# Mutating a minibinder against a WD repeat-containing protein

The starting design is an 89-residue minibinder that rests two helices against a WD repeat-containing protein from Oscillatoriales. All structures and binding outcomes described here are computed, not measured.

Target, possibly one domain of the protein: MKKSKVGHNNPYDRSLQTLARAITLSEGDFSLILVRCNSPELREEILQKFKAEYPVEYQELALENFTDTLYSSINQNLNNRFPKALMVKSLESVNTLDKVLTTANLVRNNFLNFHFPLVLWVTDEIHKKLIRLAPDLQSWASSGISFEPKYA

Starting binder: GPAQKARIAELEREFERLRLIGEAYREKVEASTDPRRRALYQIAADGIRNVRAAIRHELMNGAPEEGFRRAMALIERLFKLIEAVEALV

Co-folded model of the target and the binder:
Amino acid sequence: MKKSKVGHNNPYDRSLQTLARAITLSEGDFSLILVRCNSPELREEILQKFKAEYPVEYQELALENFTDTLYSSINQNLNNRFPKALMVKSLESVNTLDKVLTTANLVRNNFLNFHFPLVLWVTDEIHKKLIRLAPDLQSWASSGISFEPKYA
Amino acid sequence: GPAQKARIAELEREFERLRLIGEAYREKVEASTDPRRRALYQIAADGIRNVRAAIRHELMNGAPEEGFRRAMALIERLFKLIEAVEALV
């Protein structure tokens, strides 16, 4: 029987291990985990690797461009089924992002009804907007995790 | 070192203990029809959530000595709050 662990030679392994630990420590509780990644292509590559190599259960939600409220979009997607963790991505595609973030800050206590960690994938620009427009929600975020392209 | 490992282990034990207690209070909130009792149980549930967030923060940072002491003090105050809630319900 062959171990699938290749000694973690991937340049992203430290950040992936941190993400896995943050999710595991947040099981059963709401927590906000921010992951900065400026490239949708890299994000998808990282998520494929995370799913294949890390024993962490989670679901993914890609927001649509017409998303008008974050909490309701998540809640409708869950349809009364709480995952172990939820990865929310594609905030960069949302047409009315400023309003979405401002509203999320105003109704942030609704997120406390989620009993699982919420992992938000953000670009650097969206992270700046989150700090400015949703400061109270952002204050719930753990230390940031980031992924940057690695080129030889 | 050994002292850091002991701090981490203790915080992990309290973290899991508080998860179970928090679940019990969330169930009491859901089962309570009296608004006063429901509000009191919600205070306990909220307090537990806040302290668990503080413990999680320290665990992610390796449970440094000062952070550990702050977390243990928060746990102590939390159980006094819980005692007060139970006395009022």

On the binder's first helix, F15 lies against target L25 and R26 against target H115. On its second, R49 meets target L112, R52 and R56 form salt bridges with target D29, and L59 and M60 cover target R21 and L25. Each round mutates the running best, initially this design.

## Round 1: R49V

Binder R49 leans on target L112. What happens when it becomes a small, nonpolar valine?

Prediction: The variant outperforms the start in silico and becomes the running best. The binder shifts, with V49 touching target L112 and W140, R26 reaching target L112 and N113, and Q42 meeting target R108. Valine plausibly suits the hydrophobic patch in this pose.

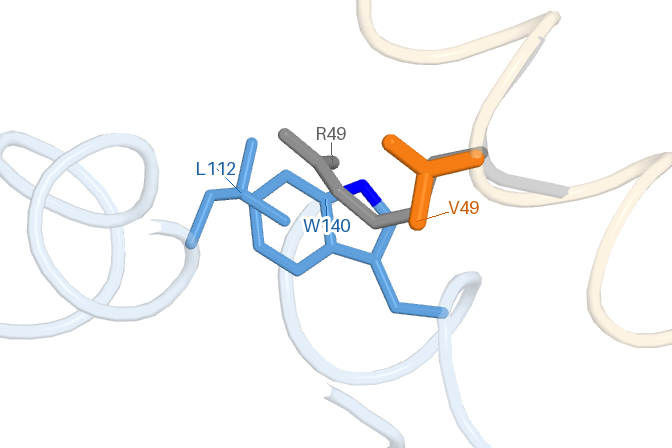
R49V with the old binder overlaid on the new pose, showing the old side chain in gray, the new in orange and target L112 and W140 in blue. Each close-up shows one of several predicted models, with close polar atoms joined by dashes; only those that persist from model to model count as bonds in the text.

## Round 2: Q42R

Binder Q42 touches target R108 and hydrogen-bonds to target N109. How does arginine fare here?

Prediction: It scores far below the running best, and no reliable binding arrangement emerges. Repulsion from target R108 is a likely cause.

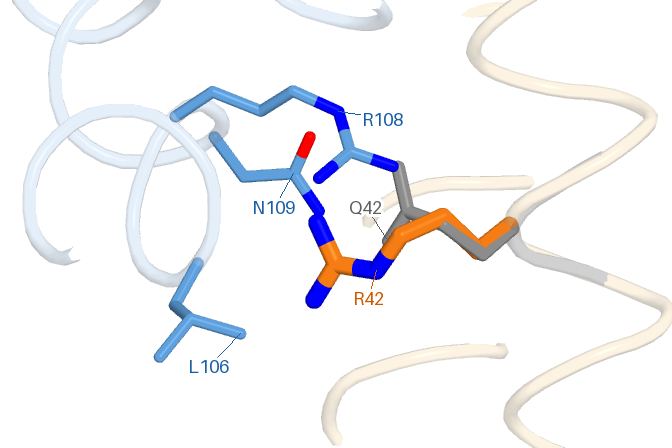
Q42R overlaid on the earlier pose, beside target L106, R108 and N109.

## Round 3: Q42E, V49R and A53K

Binder Q42 contacts target R108 and N109, V49 meets target L112 and W140, and A53 grazes target W140, A141 and S142. What if all three become charged?

Prediction: The variant ranks far lower and cannot be placed with confidence. No single mutation can be blamed.

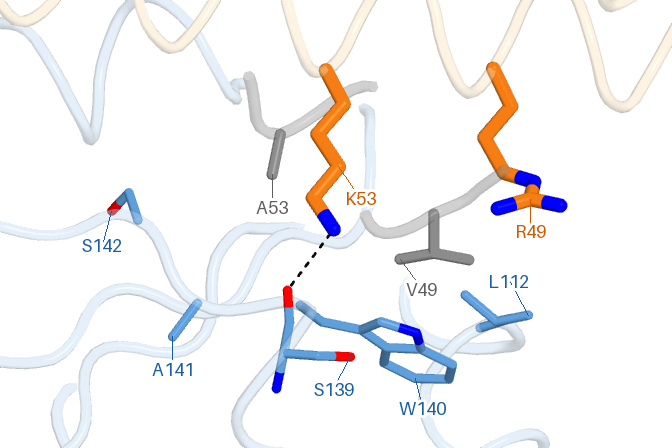
A53K and V49R near target L112 and S139 through S142.

## Round 4: R26V, Q42H and L59M

Binder R26 touches target L112 and hydrogen-bonds to target N113, Q42 contacts target R108 and N109, and L59 skims target L25. What do valine, histidine and methionine do in their places?

Prediction: Binding is predicted to be much weaker, with the pose uncertain. Lost hydrogen bonds may contribute, but the mutations' effects cannot be separated.

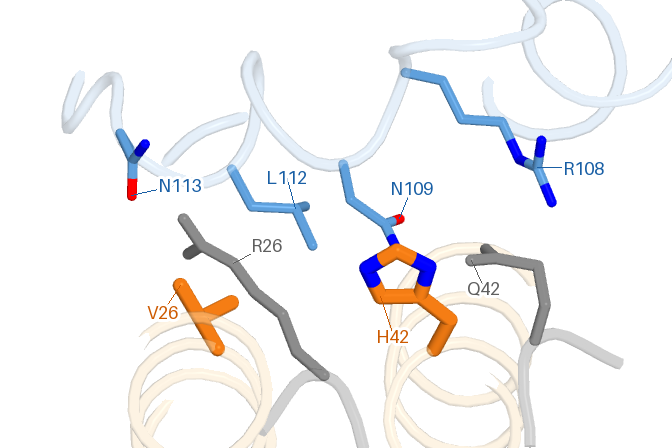
R26V and Q42H with target R108, N109, L112 and N113.

## Round 5: F15N, R26N and R52N

Binder F15 grazes target D29, R26 contacts target L112 and N113, and R52 pairs with target D29. How do three asparagines compare?

Prediction: They underperform heavily in silico, yielding no dependable pose. Asparagine lacks arginine's reach and charge, which may matter, though this round isolates nothing.

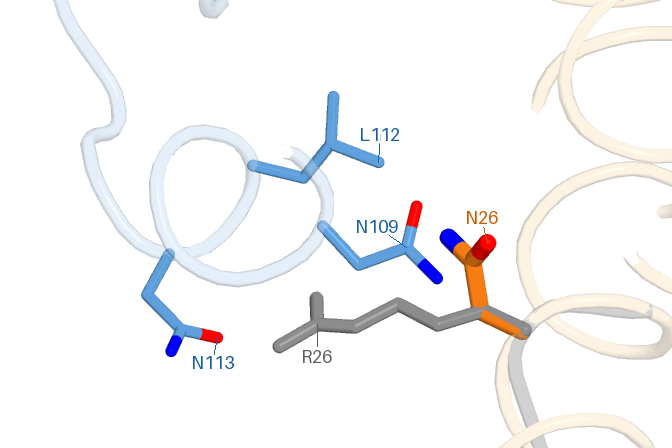
R26N overlaid on the earlier pose, near target N109, L112 and N113.

## Round 6: F15N

Binder F15 only brushes target D29. What does asparagine do here on its own?

Prediction: The variant scores far above the running best and replaces it. N15 has no lasting target contact, but binder R26 gains a hydrogen bond to the target's L112 backbone and L59 settles against target L25. Binder R56 loses polar contacts with target S26, D29 and F30. These changes do not readily explain so large a gain. Round 5's loss now appears to involve R26N, R52N or both.

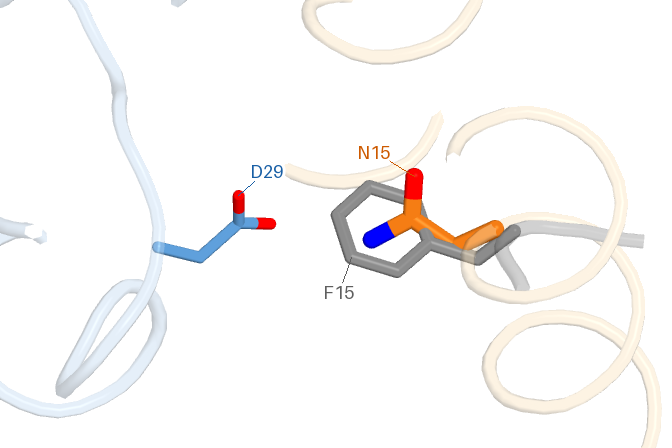
F15N beside target D29.

## Round 7: R56I

Binder R56 now rests on target L25 and S31. What follows from substituting isoleucine?

Prediction: The design ranks far lower. I56 touches target L25 and S26, and the binder shifts, gaining a salt bridge from E12 to target R21 while R26 leaves target L112 and Q42 leaves target R108. The new contacts apparently fail to offset those losses in this sequence.

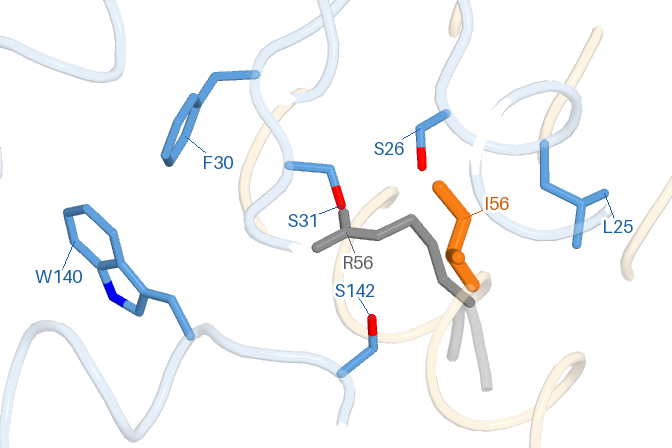
R56I among target L25, S26, F30, S31, W140 and S142.

## Round 8: R26L, V49I and A53L

Binder R26 contacts target N109, L112 and N113, V49 meets target L112 and W140, and A53 skims target W140 through S142. How does a more hydrophobic trio perform?

Prediction: It is predicted to bind far more weakly, with no settled placement. Leucine cannot make R26's side-chain hydrogen bonds, though crowding at the other two positions could also be responsible.

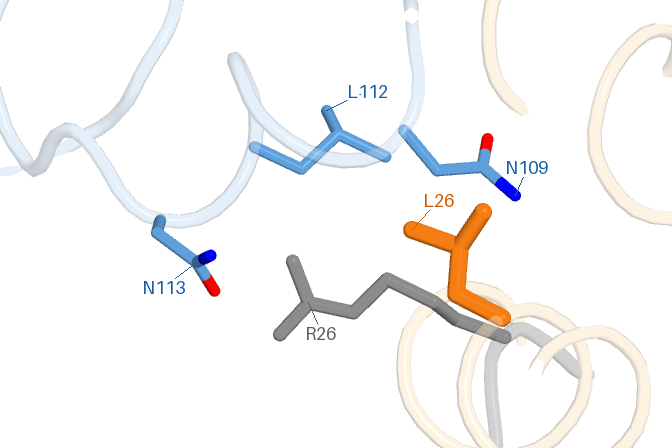
R26L overlaid on the earlier pose, with target N109, L112 and N113.

## Round 9: D46I

Binder D46 forms a salt bridge with target R108 and a hydrogen bond with target W140, but sits near the target's like-charged D136. What is the effect of isoleucine?

Prediction: The variant scores far below the running best. I46 makes no stable target contact, and the binder moves, bringing R19 against target E27 and pulling R26 off target L112. Aspartate's polar bonds probably outweigh any repulsion.

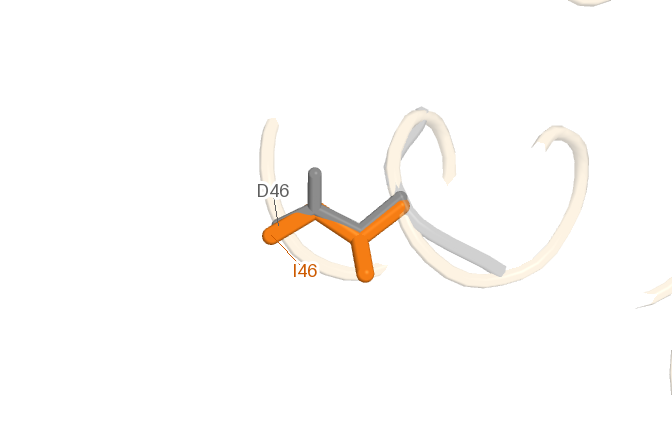
D46I with the old binder overlaid on the new pose and no target residue close enough to draw.

## Round 10: D46V

Binder D46 still bonds to target R108 and W140. What about the smaller valine?

Prediction: This also underperforms by a wide margin in silico. V46 holds no target contact, and the pose again shifts R26 away from target L112. Both results suggest that this pose depends on aspartate's polar chemistry.

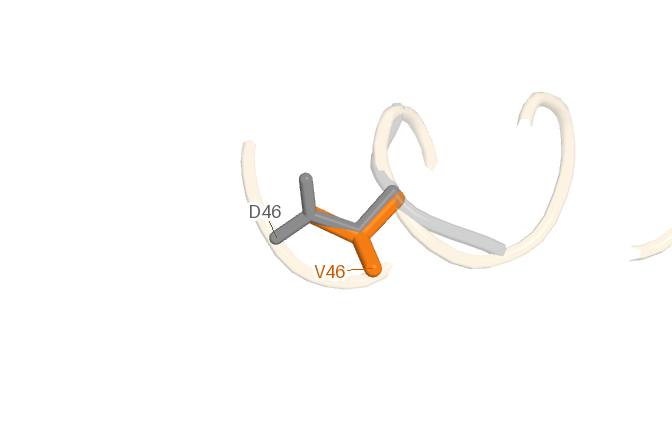
D46V with the old binder overlaid on the new pose and no target residue within drawing range.

## Round 11: R26T

Binder R26 lies along target N109 and L112, hydrogen-bonding to the target's L112 backbone and N113. How does threonine compare?

Prediction: It ranks far lower, and the pose becomes unreliable. Threonine is probably too short to make those bonds, consistent with the losses in rounds 4, 5 and 8, which also remove R26.

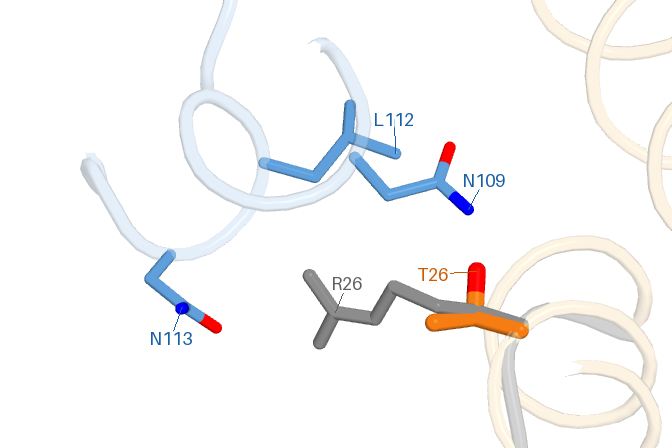
R26T overlaid on the earlier pose, beside target N109, L112 and N113.

## Round 12: R52W

Binder R52 forms a salt bridge with target D29. What happens with tryptophan there?

Prediction: Much weaker binding is expected. W52 only grazes target D29 and F30, while binder D46 loses its hydrogen bond to target W140 and R56 comes off target L25. Aromatic bulk seems a poor substitute for the charge pair.

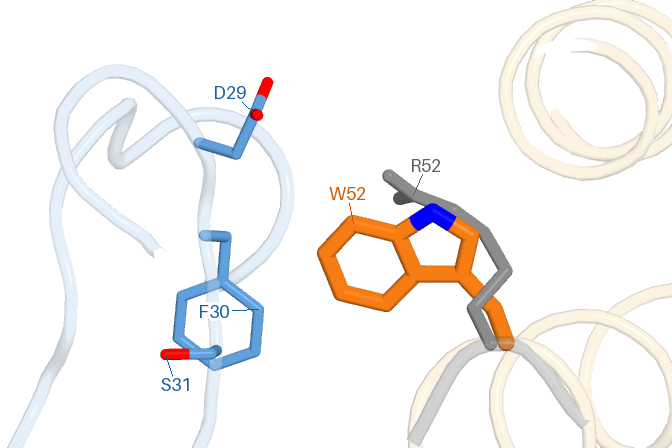
R52W near target D29, F30 and S31.

## Round 13: A31E, V49R and A53K

Binder A31 has no consistent target contact, V49 touches target L112 and W140, and A53 brushes target W140 through S142. What results from charging these three positions?

Prediction: The variant outperforms the running best in silico, and all three mutations carry forward. R49 lies against target D29 and L112, K53 grazes target S139 and W140, and E31 has no steady partner on the target. The binder shifts, so that E12 pairs with target R21, N15 hydrogen-bonds to the target's L25 backbone and R19 meets target E27, while R26 leaves target L112.

Similar shifts accompany losses in rounds 7, 9 and 10, so movement alone does not explain the gain. Round 3 shares V49R and A53K but includes Q42E and lacks F15N and A31E, suggesting that context matters. No one mutation can be credited.

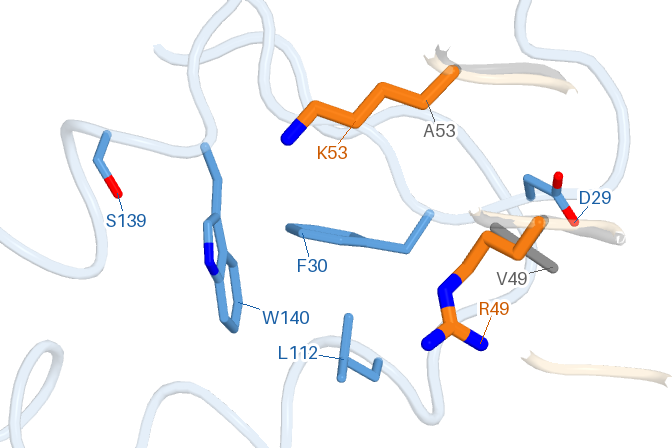
V49R and A53K with the old binder overlaid on the new pose, near target D29, F30, L112, S139 and W140.

## Round 14: R52S

Binder R52 now hydrogen-bonds to the target backbone at L25 and E27, besides pairing with target D29. How does serine fare?

Prediction: It scores far below the running best, with no trustworthy pose. Like tryptophan, serine lacks the positive charge that this site appears to need.

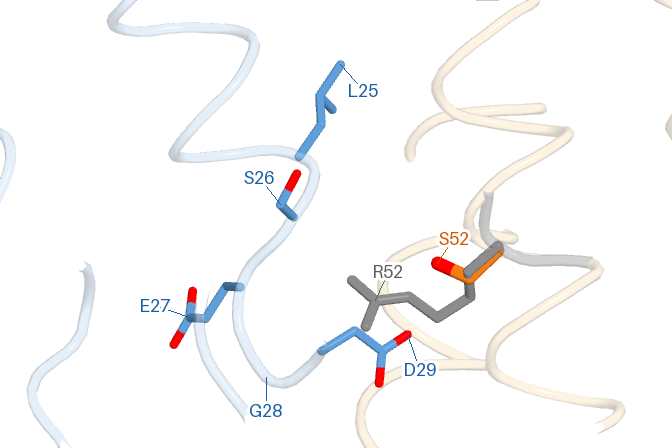
R52S overlaid on the earlier pose, alongside target L25 through D29.

## Round 15: R56I

Binder R56 now touches target L25 and S26, hydrogen-bonding to the latter. What does isoleucine do in this setting?

Prediction: The variant is predicted to bind more tightly and becomes the running best. I56 stays against target L25 and S26, and binder K53 gains a hydrogen bond to the target's W140 backbone. Binder R52 loses its packing against target D29 but keeps the salt bridge. Unlike in round 7, the binder has already shifted, so isoleucine may supply nonpolar packing without disrupting the pose.

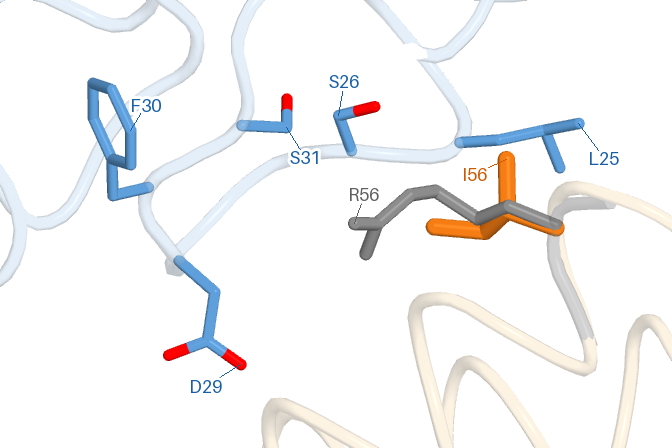
R56I beside target L25, S26, D29, F30 and S31.

## What this target wants from a binder

The overall best design carries F15N, A31E, A53K and R56I, with R49 restored, and ranks far higher than the start.

Final binder: GPAQKARIAELERENERLRLIGEAYREKVEESTDPRRRALYQIAADGIRNVRKAIIHELMNGAPEEGFRRAMALIERLFKLIEAVEALV

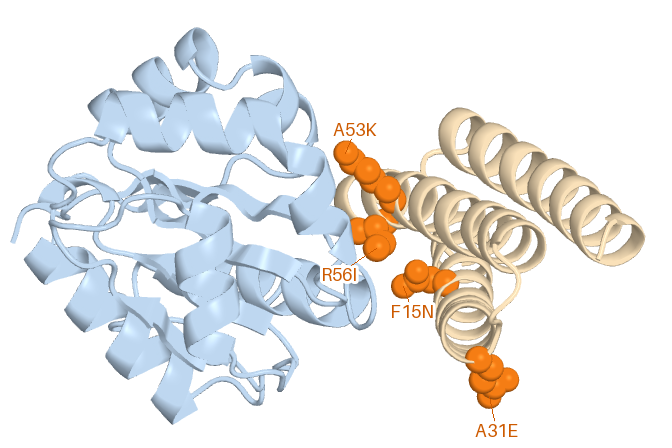
The final complex, with the target pale blue, the binder pale orange and side chains that differ from the start as orange spheres.

The final interface is modelled with confidence, and the predictions favor long, positive side chains around the target's E27 to D29 loop. Binder R26 and R52 both form salt bridges with target D29 and hydrogen-bond to nearby backbone. R26 also engages target H115, while binder R49 spans target D29 and L112.

Along the target helix, they favor nonpolar side chains: binder I56 and L59 on target L25, and M60 on target T18, R21 and A22. Polar partners complete the interface, with binder E12 pairing with target R21, R19 resting on target E27, and N15 and K53 bonding to the target backbone at L25 and W140, respectively.

The predictions disfavor replacing binder R26 or R52 and, in the earlier pose, placing arginine at binder position 42 or a branched hydrophobic residue at 46. Preferences at binder positions 49, 53 and 56 appear to depend on context, so a rejected mutation can merit another test once the pose changes.